# Edits to a minibinder against a CpXC domain protein

The binder covers a surface of strands and loops on a CpXC domain-containing protein from Bacteroidota. The strands offer leucine and isoleucine side chains and an arginine, while the loops add further nonpolar and polar groups. The binder, a 71-residue minibinder, meets this surface mainly with its first and third helices.

Target sequence: MERDFYCPFCHGQLFINERIIFSTQNEKGQRGLVLLTPDLGDYRALKHPSYKIEEGEHIDFFCPICHKNLIVERGDKKLTRIMMMETGEEYEVLFSQMAGERSTYVIGDQSFHAFGEDAEEYTNFWGVTPSY

Starting design: SSRRRGGFSEEVLEQIEDLIDYIREKSGGEFDVDELEDMLEEIRRKNPEHMDQYIRLLDKVAEYLKKIEEA

Here is the predicted structure of the unmutated complex.
């Protein structure tokens, strides 16, 4: 059973050759294709070396197929949202659009998982205290 | 509306072309970059029915980029 990743709008396949593919734009208005690893909490990417992504920079992520902006905002966070299918279950995957911020969230019907050293617990991510 | 649901936008194709140019620069003749350019040009003549061609092109681009990173 392999994982698959797809656009929440057009349902187009984003996962090719073990990379999640995005069209992106940096704060300087430069555009580039970015091929991210699928390992949750791993932020390595393949891209053209002249396309610079600098720490602290906001990066817009677009579906390379339908070109919709994949941004969602949660409080002061700008996140990219895509869909993941794993073992017949569908999940939302959200990761920070701030370069250098290591936070990825995987949200299922009855589950929440956070990855990366900058990731917040459920309470901080949703802005509420869970019942415990 | 611009494209049917199966095709890449011209903006994305330009981004792929940038990666192909980089692969050519690093290739030293090892990779068949002319094949990649031909695949891209065929997609540009385009038709949304070419989604399989987009996937095959990106598969090769990713493969060559991985090999360049490993070197």
């Amino acid at each position: 059973m392999e994982r698959d990743f797809y656009c929440p709008f057009c349902h187009g396949q984003l996962f090719i050759n073990e990379r999640i593919i995005f069209s992106t734009q940096n704060e300087k208005g430069q555009r580039g294709l970015v091929l991210l690893t699928p390992d949750l909490g791993d932020y390595r990417a393949l891209k053209h070396p002249s396309y610079k992504i600098e720490e602290g920079e906001h990066i817009d992520f677009f579906c390379p197929i339908c070109h919709k902006n994949l941004i969602v905002e949660r409080g002061d966070k700008k996140l990219t949202r895509i869909m993941m299918m794993e073992t017949g279950e569908e999940y939302e995957v959200l990761f920070s659009q701030m370069a250098g911020e290591r936070s990825t969230y995987v949200i299922g019907d009855q589950s929440f998982h956070a990855f990366g050293e900058d990731a917040e617990e459920y309470t901080n991510f949703w802005g509420v205290t869970p019942s415990y | 509306s611009s494209r049917r649901r199966g095709g890449f936008s011209e903006e994305v194709l330009e981004q792929i072309e940038d990666l192909i140019d980089y692969i050519r620069e690093k290739s030293g003749g090892e990779f068949d970059v002319d094949e990649l350019e031909d695949m891209l040009e065929e997609i540009r003549r385009k038709n949304p029915e070419h989604m399989d061609q987009y996937i095959r092109l990106l598969d090769k681009v990713a493969e060559y980029l991985k090999k360049i990173e490993e070197a």

All structures and binding effects described here are predicted by computation, not measured. Each trial edits the best design so far and is compared with it. Edits always refer to binder positions.

## Trial 1: E11Q and L19V

Together, E11Q and L19V are predicted to weaken binding. Both lie in the first helix. Binder E11 forms a salt bridge with target R31, which glutamine replaces with a hydrogen bond. Binder L19 rests against target L33, K47 and H48, whereas the shorter valine only grazes L33 and H48. Either loss could be responsible, and neither edit is kept.

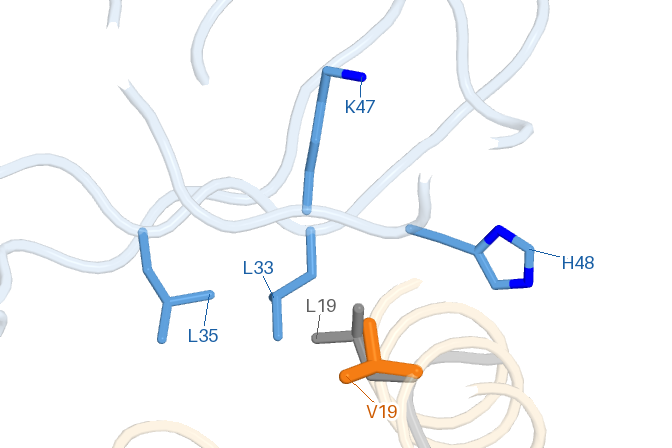
L19V near target L33, L35, K47 and H48, with the old side chain in gray, the new one in orange and target residues in blue. Dashes in these pictures mark polar contacts in a single prediction; only those that persist from model to model count as bonds in the text.

## Trial 2: L19M

With L19M, predicted affinity falls sharply. Methionine still meets target L33 and K47 but loses H48. Binder S9 gains a backbone hydrogen bond with target P64, while binder D59 and A62 lose contacts with target N17. A flexible, unbranched chain may seat the helices less well than leucine, which stays.

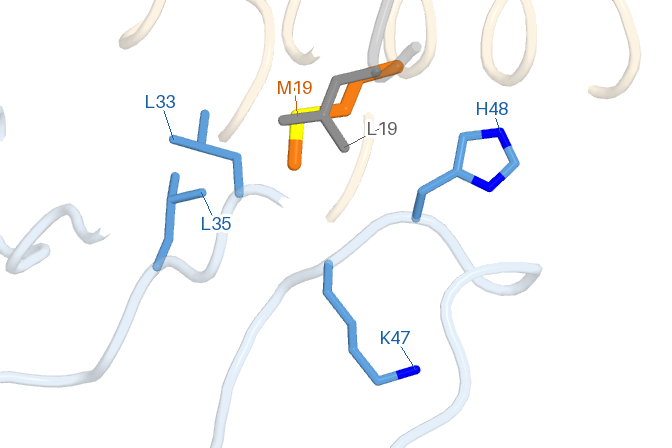
L19M beside target L33, L35, K47 and H48.

## Trial 3: Y22L and L58W

The design carrying Y22L and L58W is much less likely to bind, by the model. In the first helix, leucine keeps the tyrosine's contacts with target H48 and P49. In the third, tryptophan extends beyond target I16 and I21 to L33 and L35, while binder L19 loses target K47 and binder L65 loses target L46. The bulky ring may displace its neighbors, though the effects of the edits cannot be separated. Both are dropped.

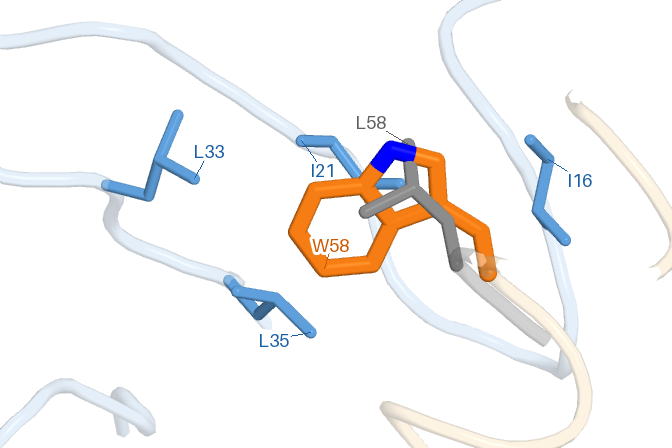
L58W with target I16, I21, L33 and L35.

## Trial 4: D18R and L58E

D18R with L58E is predicted to weaken binding greatly. Binder D18, in the first helix, only brushes target H48, while binder L58 sits against target I16 and I21. The variant cannot be placed reliably on the target. A charge against two isoleucines is a plausible cause, but the arginine may contribute, and the pair is discarded.

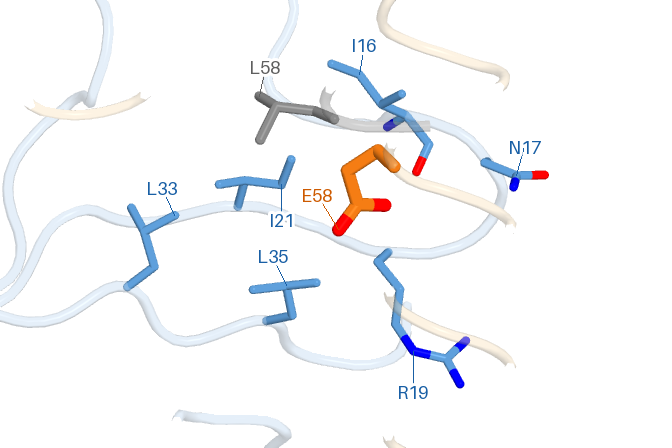
L58E among target I16, N17, R19, I21, L33 and L35.

## Trial 5: A62V and E69M

Predicted affinity rises with A62V and E69M, both in the third helix. Alanine touches target N17, and valine reaches R19 as well. Methionine keeps the glutamate's contact with target L46 and adds P49, nonpolar partners that should suit an uncharged chain. Binder E70 gains a salt bridge with target R19, although the contacts of binder L19 with target K47 and binder L65 with target L46 disappear. Both edits are carried forward in the best design so far.

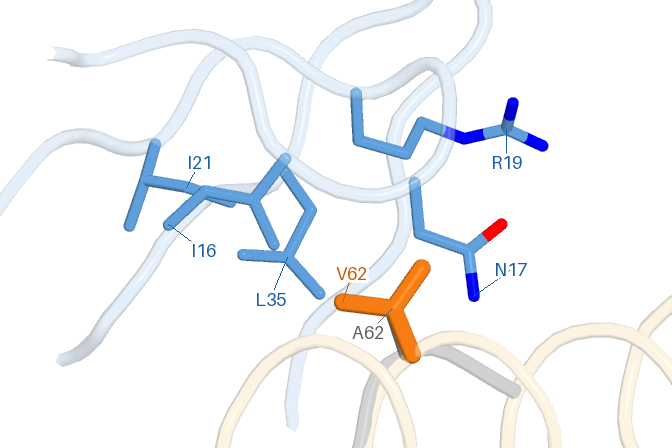
A62V next to target I16, N17, R19, I21 and L35.

## Trial 6: L58Q

L58Q alone makes the design far less likely to bind, by the model. Glutamine touches the same target residues as leucine, I16 and I21, so the contacts do not explain the drop. The likely cost is burying a polar amide against side chains that cannot hydrogen bond with it. Leucine is retained.

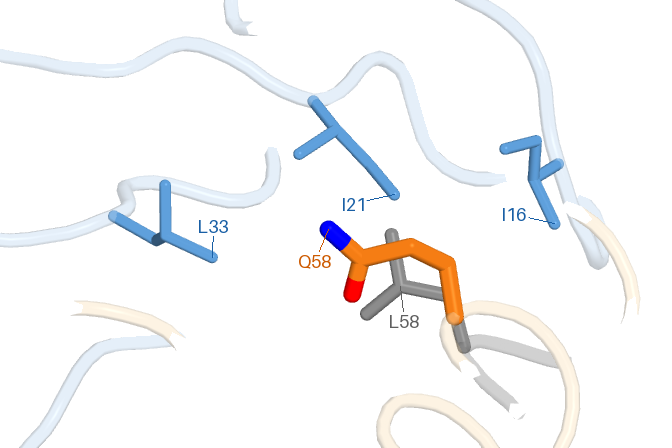
L58Q alongside target I16, I21 and L33.

## Trial 7: L19K

L19K causes a steep fall in predicted affinity. The leucine lies against target L33 and H48, and with lysine the model finds no dependable binding arrangement. A positive charge probably suits neither the nonpolar L33 nor the nearby target K47. The edit is set aside.

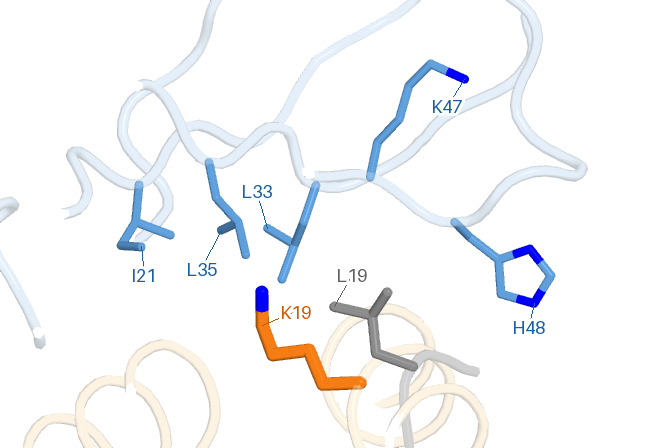
L19K laid onto the earlier design's pose, with target I21, L33, L35, K47 and H48.

## Trial 8: Y22A and L58F

Combining Y22A and L58F is predicted to weaken binding severely, leaving the binder's placement uncertain. Alanine removes the ring that covers target H48 and P49, and phenylalanine puts a wider, rigid group where leucine meets target I16 and I21. Lost surface, crowding or both could be at work. Neither edit is adopted.

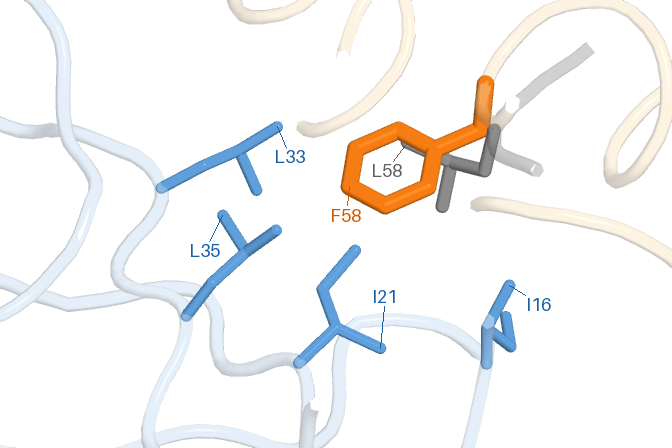
L58F facing target I16, I21, L33 and L35.

## Trial 9: D18V

D18V leaves predicted affinity about the same. Valine makes fuller contact with target H48 than aspartate does, but binder I55 loses target I16 and binder K66 no longer lies against target R19. Position 18 seems peripheral, and the aspartate stays.

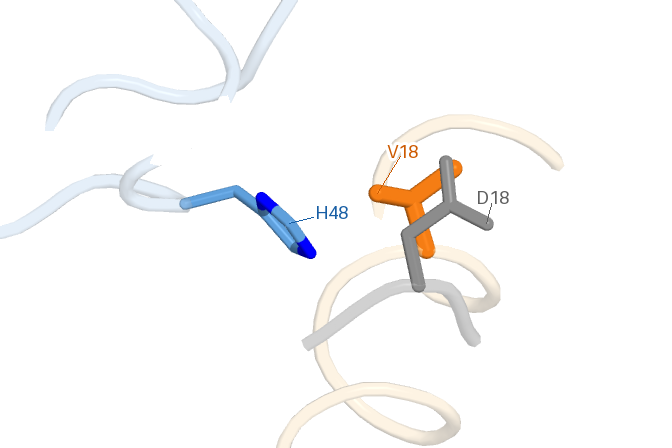
D18V beside target H48.

## Trial 10: V62A

Restoring alanine with V62A is predicted to weaken binding. Alanine keeps target N17 but cannot reach R19, and binder K66 loses its hydrogen bonds to N17 and its close contact with R19. Since M69 remains, this trial isolates a benefit of valine, which may steady the helix against this target loop. Valine is kept.

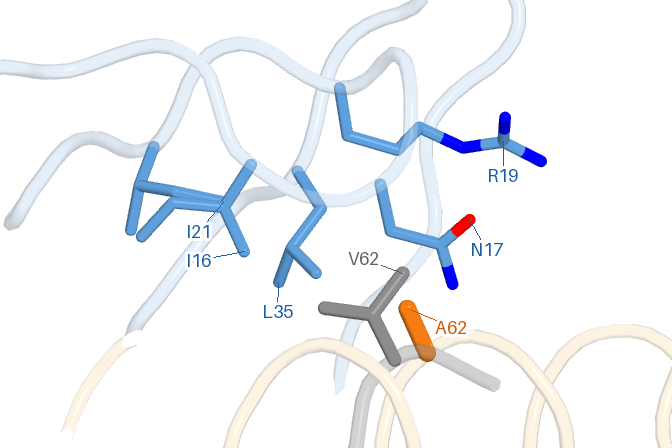
V62A with target I16, N17, R19, I21 and L35.

## Trial 11: L19G

With L19G, the design is much less likely to bind, by the model, and no trustworthy complex emerges. Glycine removes the side chain that meets target L33 and H48, and it also tends to destabilize helices. The edit is not retained.

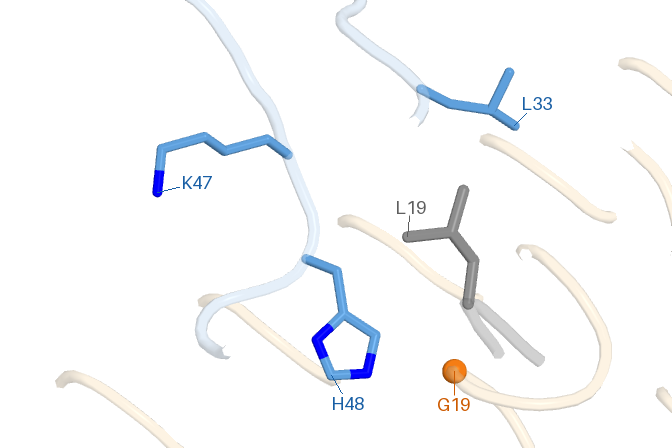
L19G near target L33, K47 and H48.

## Trial 12: I55Q

Predicted affinity drops a long way with I55Q, in the third helix. Like isoleucine, glutamine touches target I16, but it probably makes a poor partner for that nonpolar residue. Binder Q15 also loses its hydrogen bond to the backbone of target L33, and binder K66 its close contact with target R19, suggesting a wider disturbance. Isoleucine stays.

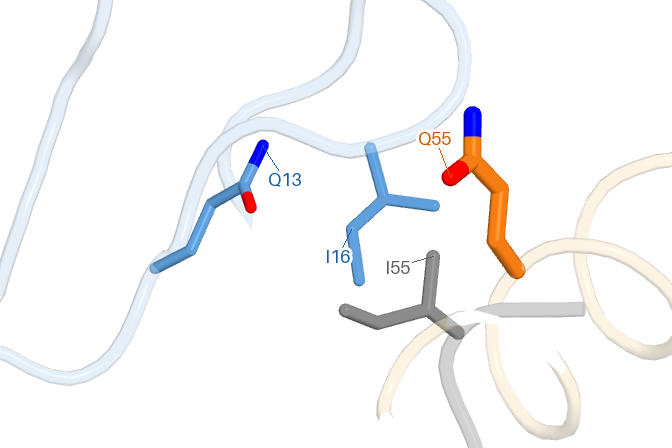
I55Q next to target Q13 and I16.

## Trial 13: D18F and E70D

D18F and E70D together make little difference to predicted binding. Phenylalanine settles against target H48. At the end of the third helix, the shorter aspartate gives up both the salt bridge with target R19 and the contact with target L46. The effects may cancel, or both may be small. Neither edit is carried forward.

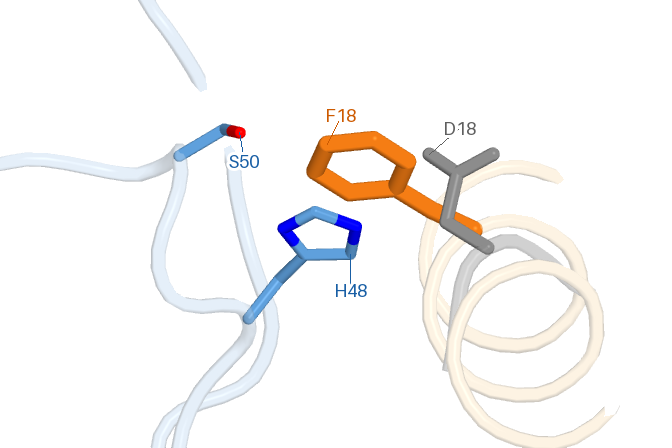
D18F with target H48 and S50.

## Trial 14: E70L

With E70L, the design is about as likely to bind as before, by the model. Leucine keeps target L46 but loses the salt bridge with target R19. Binder E63 gains a hydrogen bond to target N17, binder I55 loses target I16, and binder K66 moves away from the like charge of R19. The salt bridge appears dispensable, but with no gain, glutamate remains.

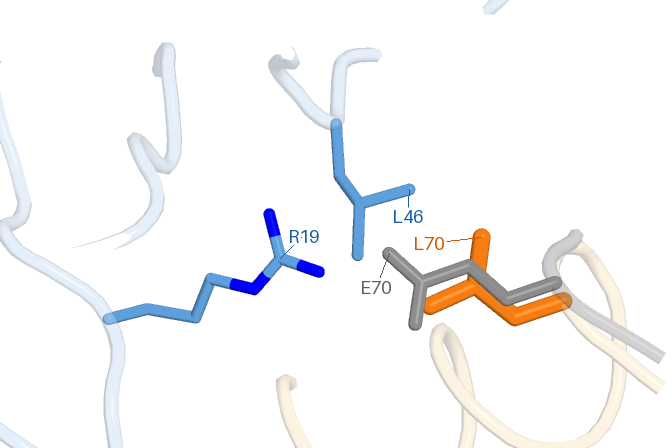
E70L beside target R19 and L46.

## Trial 15: D18I and V62R

The pair D18I and V62R is predicted to weaken binding greatly, and the binder has no reliable placement. Arginine puts a long, positive chain where valine meets target N17 and R19, inviting crowding and repulsion. Because position 18, beside target H48, tolerates valine and phenylalanine, V62R is the likelier cause, though it is not tested alone. Both are dropped.

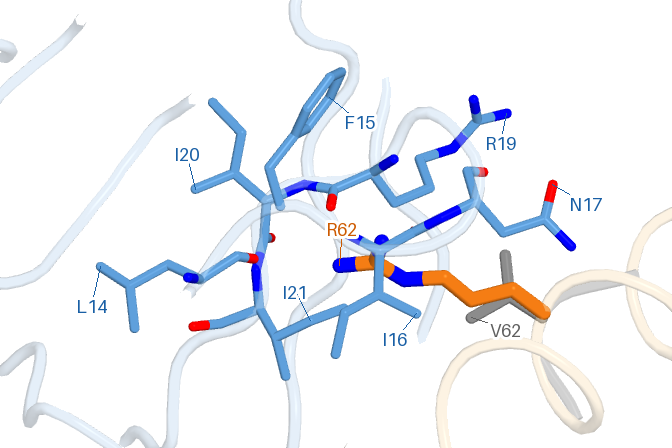
V62R laid onto the earlier design's pose, with target L14, F15, I16, N17, R19, I20 and I21.

## Trial 16: Q15E

Q15E, in the first helix, is predicted to strengthen binding. Glutamine lies along target R31, G32 and L33 and hydrogen bonds to the L33 backbone. Glutamate loses that bond but covers the same residues, hydrogen bonds to target S23 and forms a salt bridge with R31, which binder E11 gives up. Binder E11 and V12 now reach target H67, and binder Y54 meets target I65, while binder I55 loses target I16. Position 15 may be the better place from which to pair with the arginine. The edit joins the best design so far.

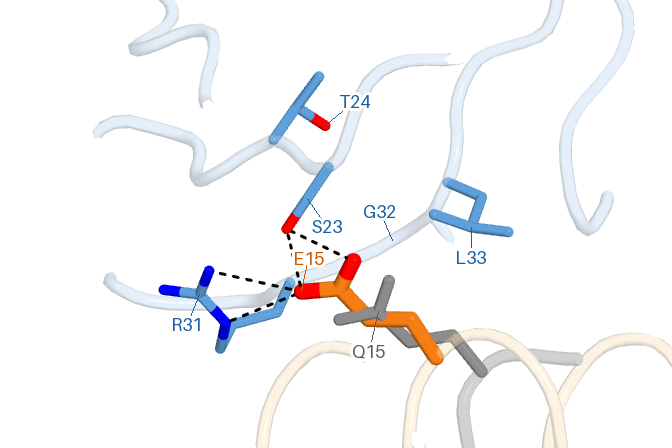
Q15E among target S23, T24, R31, G32 and L33.

## Trial 17: L19F

Predicted affinity falls steeply with L19F. Phenylalanine adds target L35 and K47 to leucine's partners, L33 and H48, but binder E11 loses target H67 and binder Y54 loses target I65. The ring may shift the binder out of its best fit. Leucine is kept.

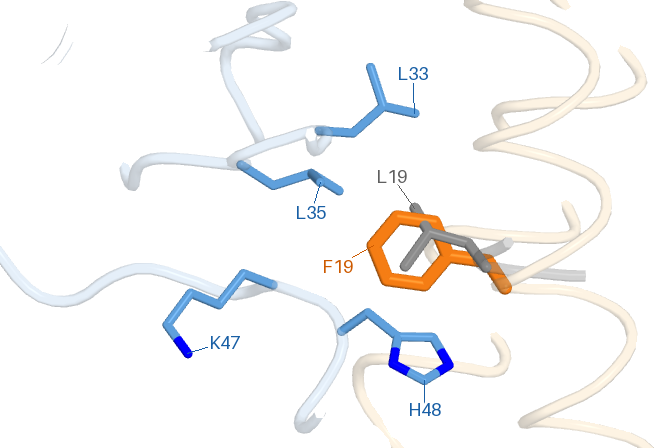
L19F against target L33, L35, K47 and H48.

## Trial 18: M51Y and L58Q

M51Y with L58Q makes the design far less likely to bind, by the model, and its position on the target is unresolved. Tyrosine replaces the third-helix methionine that touches target I65, and glutamine again replaces the leucine facing target I16 and I21. L58Q is already very costly alone, so little can be learned about M51Y. Neither is kept.

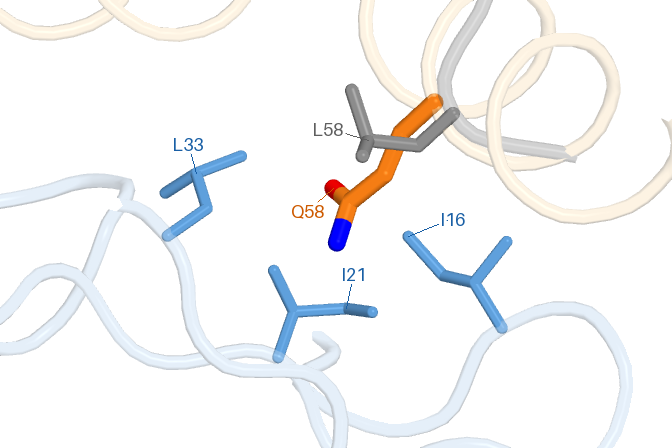
L58Q laid onto the earlier design's pose, with target I16, I21 and L33.

## The overall best design

The best design, from trial 16, carries Q15E, A62V and E69M. It is predicted to bind much more strongly than the starting design, and its interface is modelled with confidence.

Final design: SSRRRGGFSEEVLEEIEDLIDYIREKSGGEFDVDELEDMLEEIRRKNPEHMDQYIRLLDKVVEYLKKIMEA

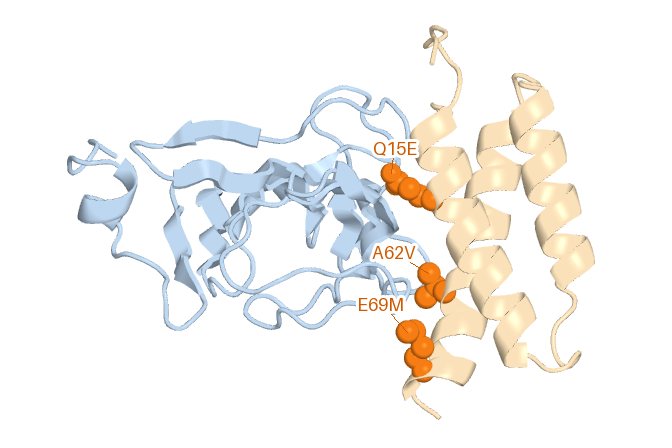
The whole final complex, with the target in pale blue, the binder in pale orange and side chains that differ from the start as orange spheres.

## What this target wants from a binder

The predictions favor a closely fitted nonpolar center, with binder L19 against target L33 and H48, and binder L58 against target I16 and I21. Every replacement tried at 19 fares worse, even those touching more of the target. At 58, glutamine is costly alone, and charged or aromatic residues appear only in poorly performing pairs. Binder position 55 also prefers isoleucine to glutamine, although its contact with target I16 comes and goes.

Around that center, the predictions favor glutamate at binder position 15, facing target S23 and R31, and valine at 62, facing target N17 and R19. Binder M69 and Y22 cover target L46, H48 and P49, and binder D59 and K66 hydrogen bond to target N17, but their individual contributions are untested. Binder positions 18 and 70 accept several side chains without predicted gain. The main things to avoid are polar or charged groups in the nonpolar center, a change of size or shape at 19 and, probably, a positive charge at 62.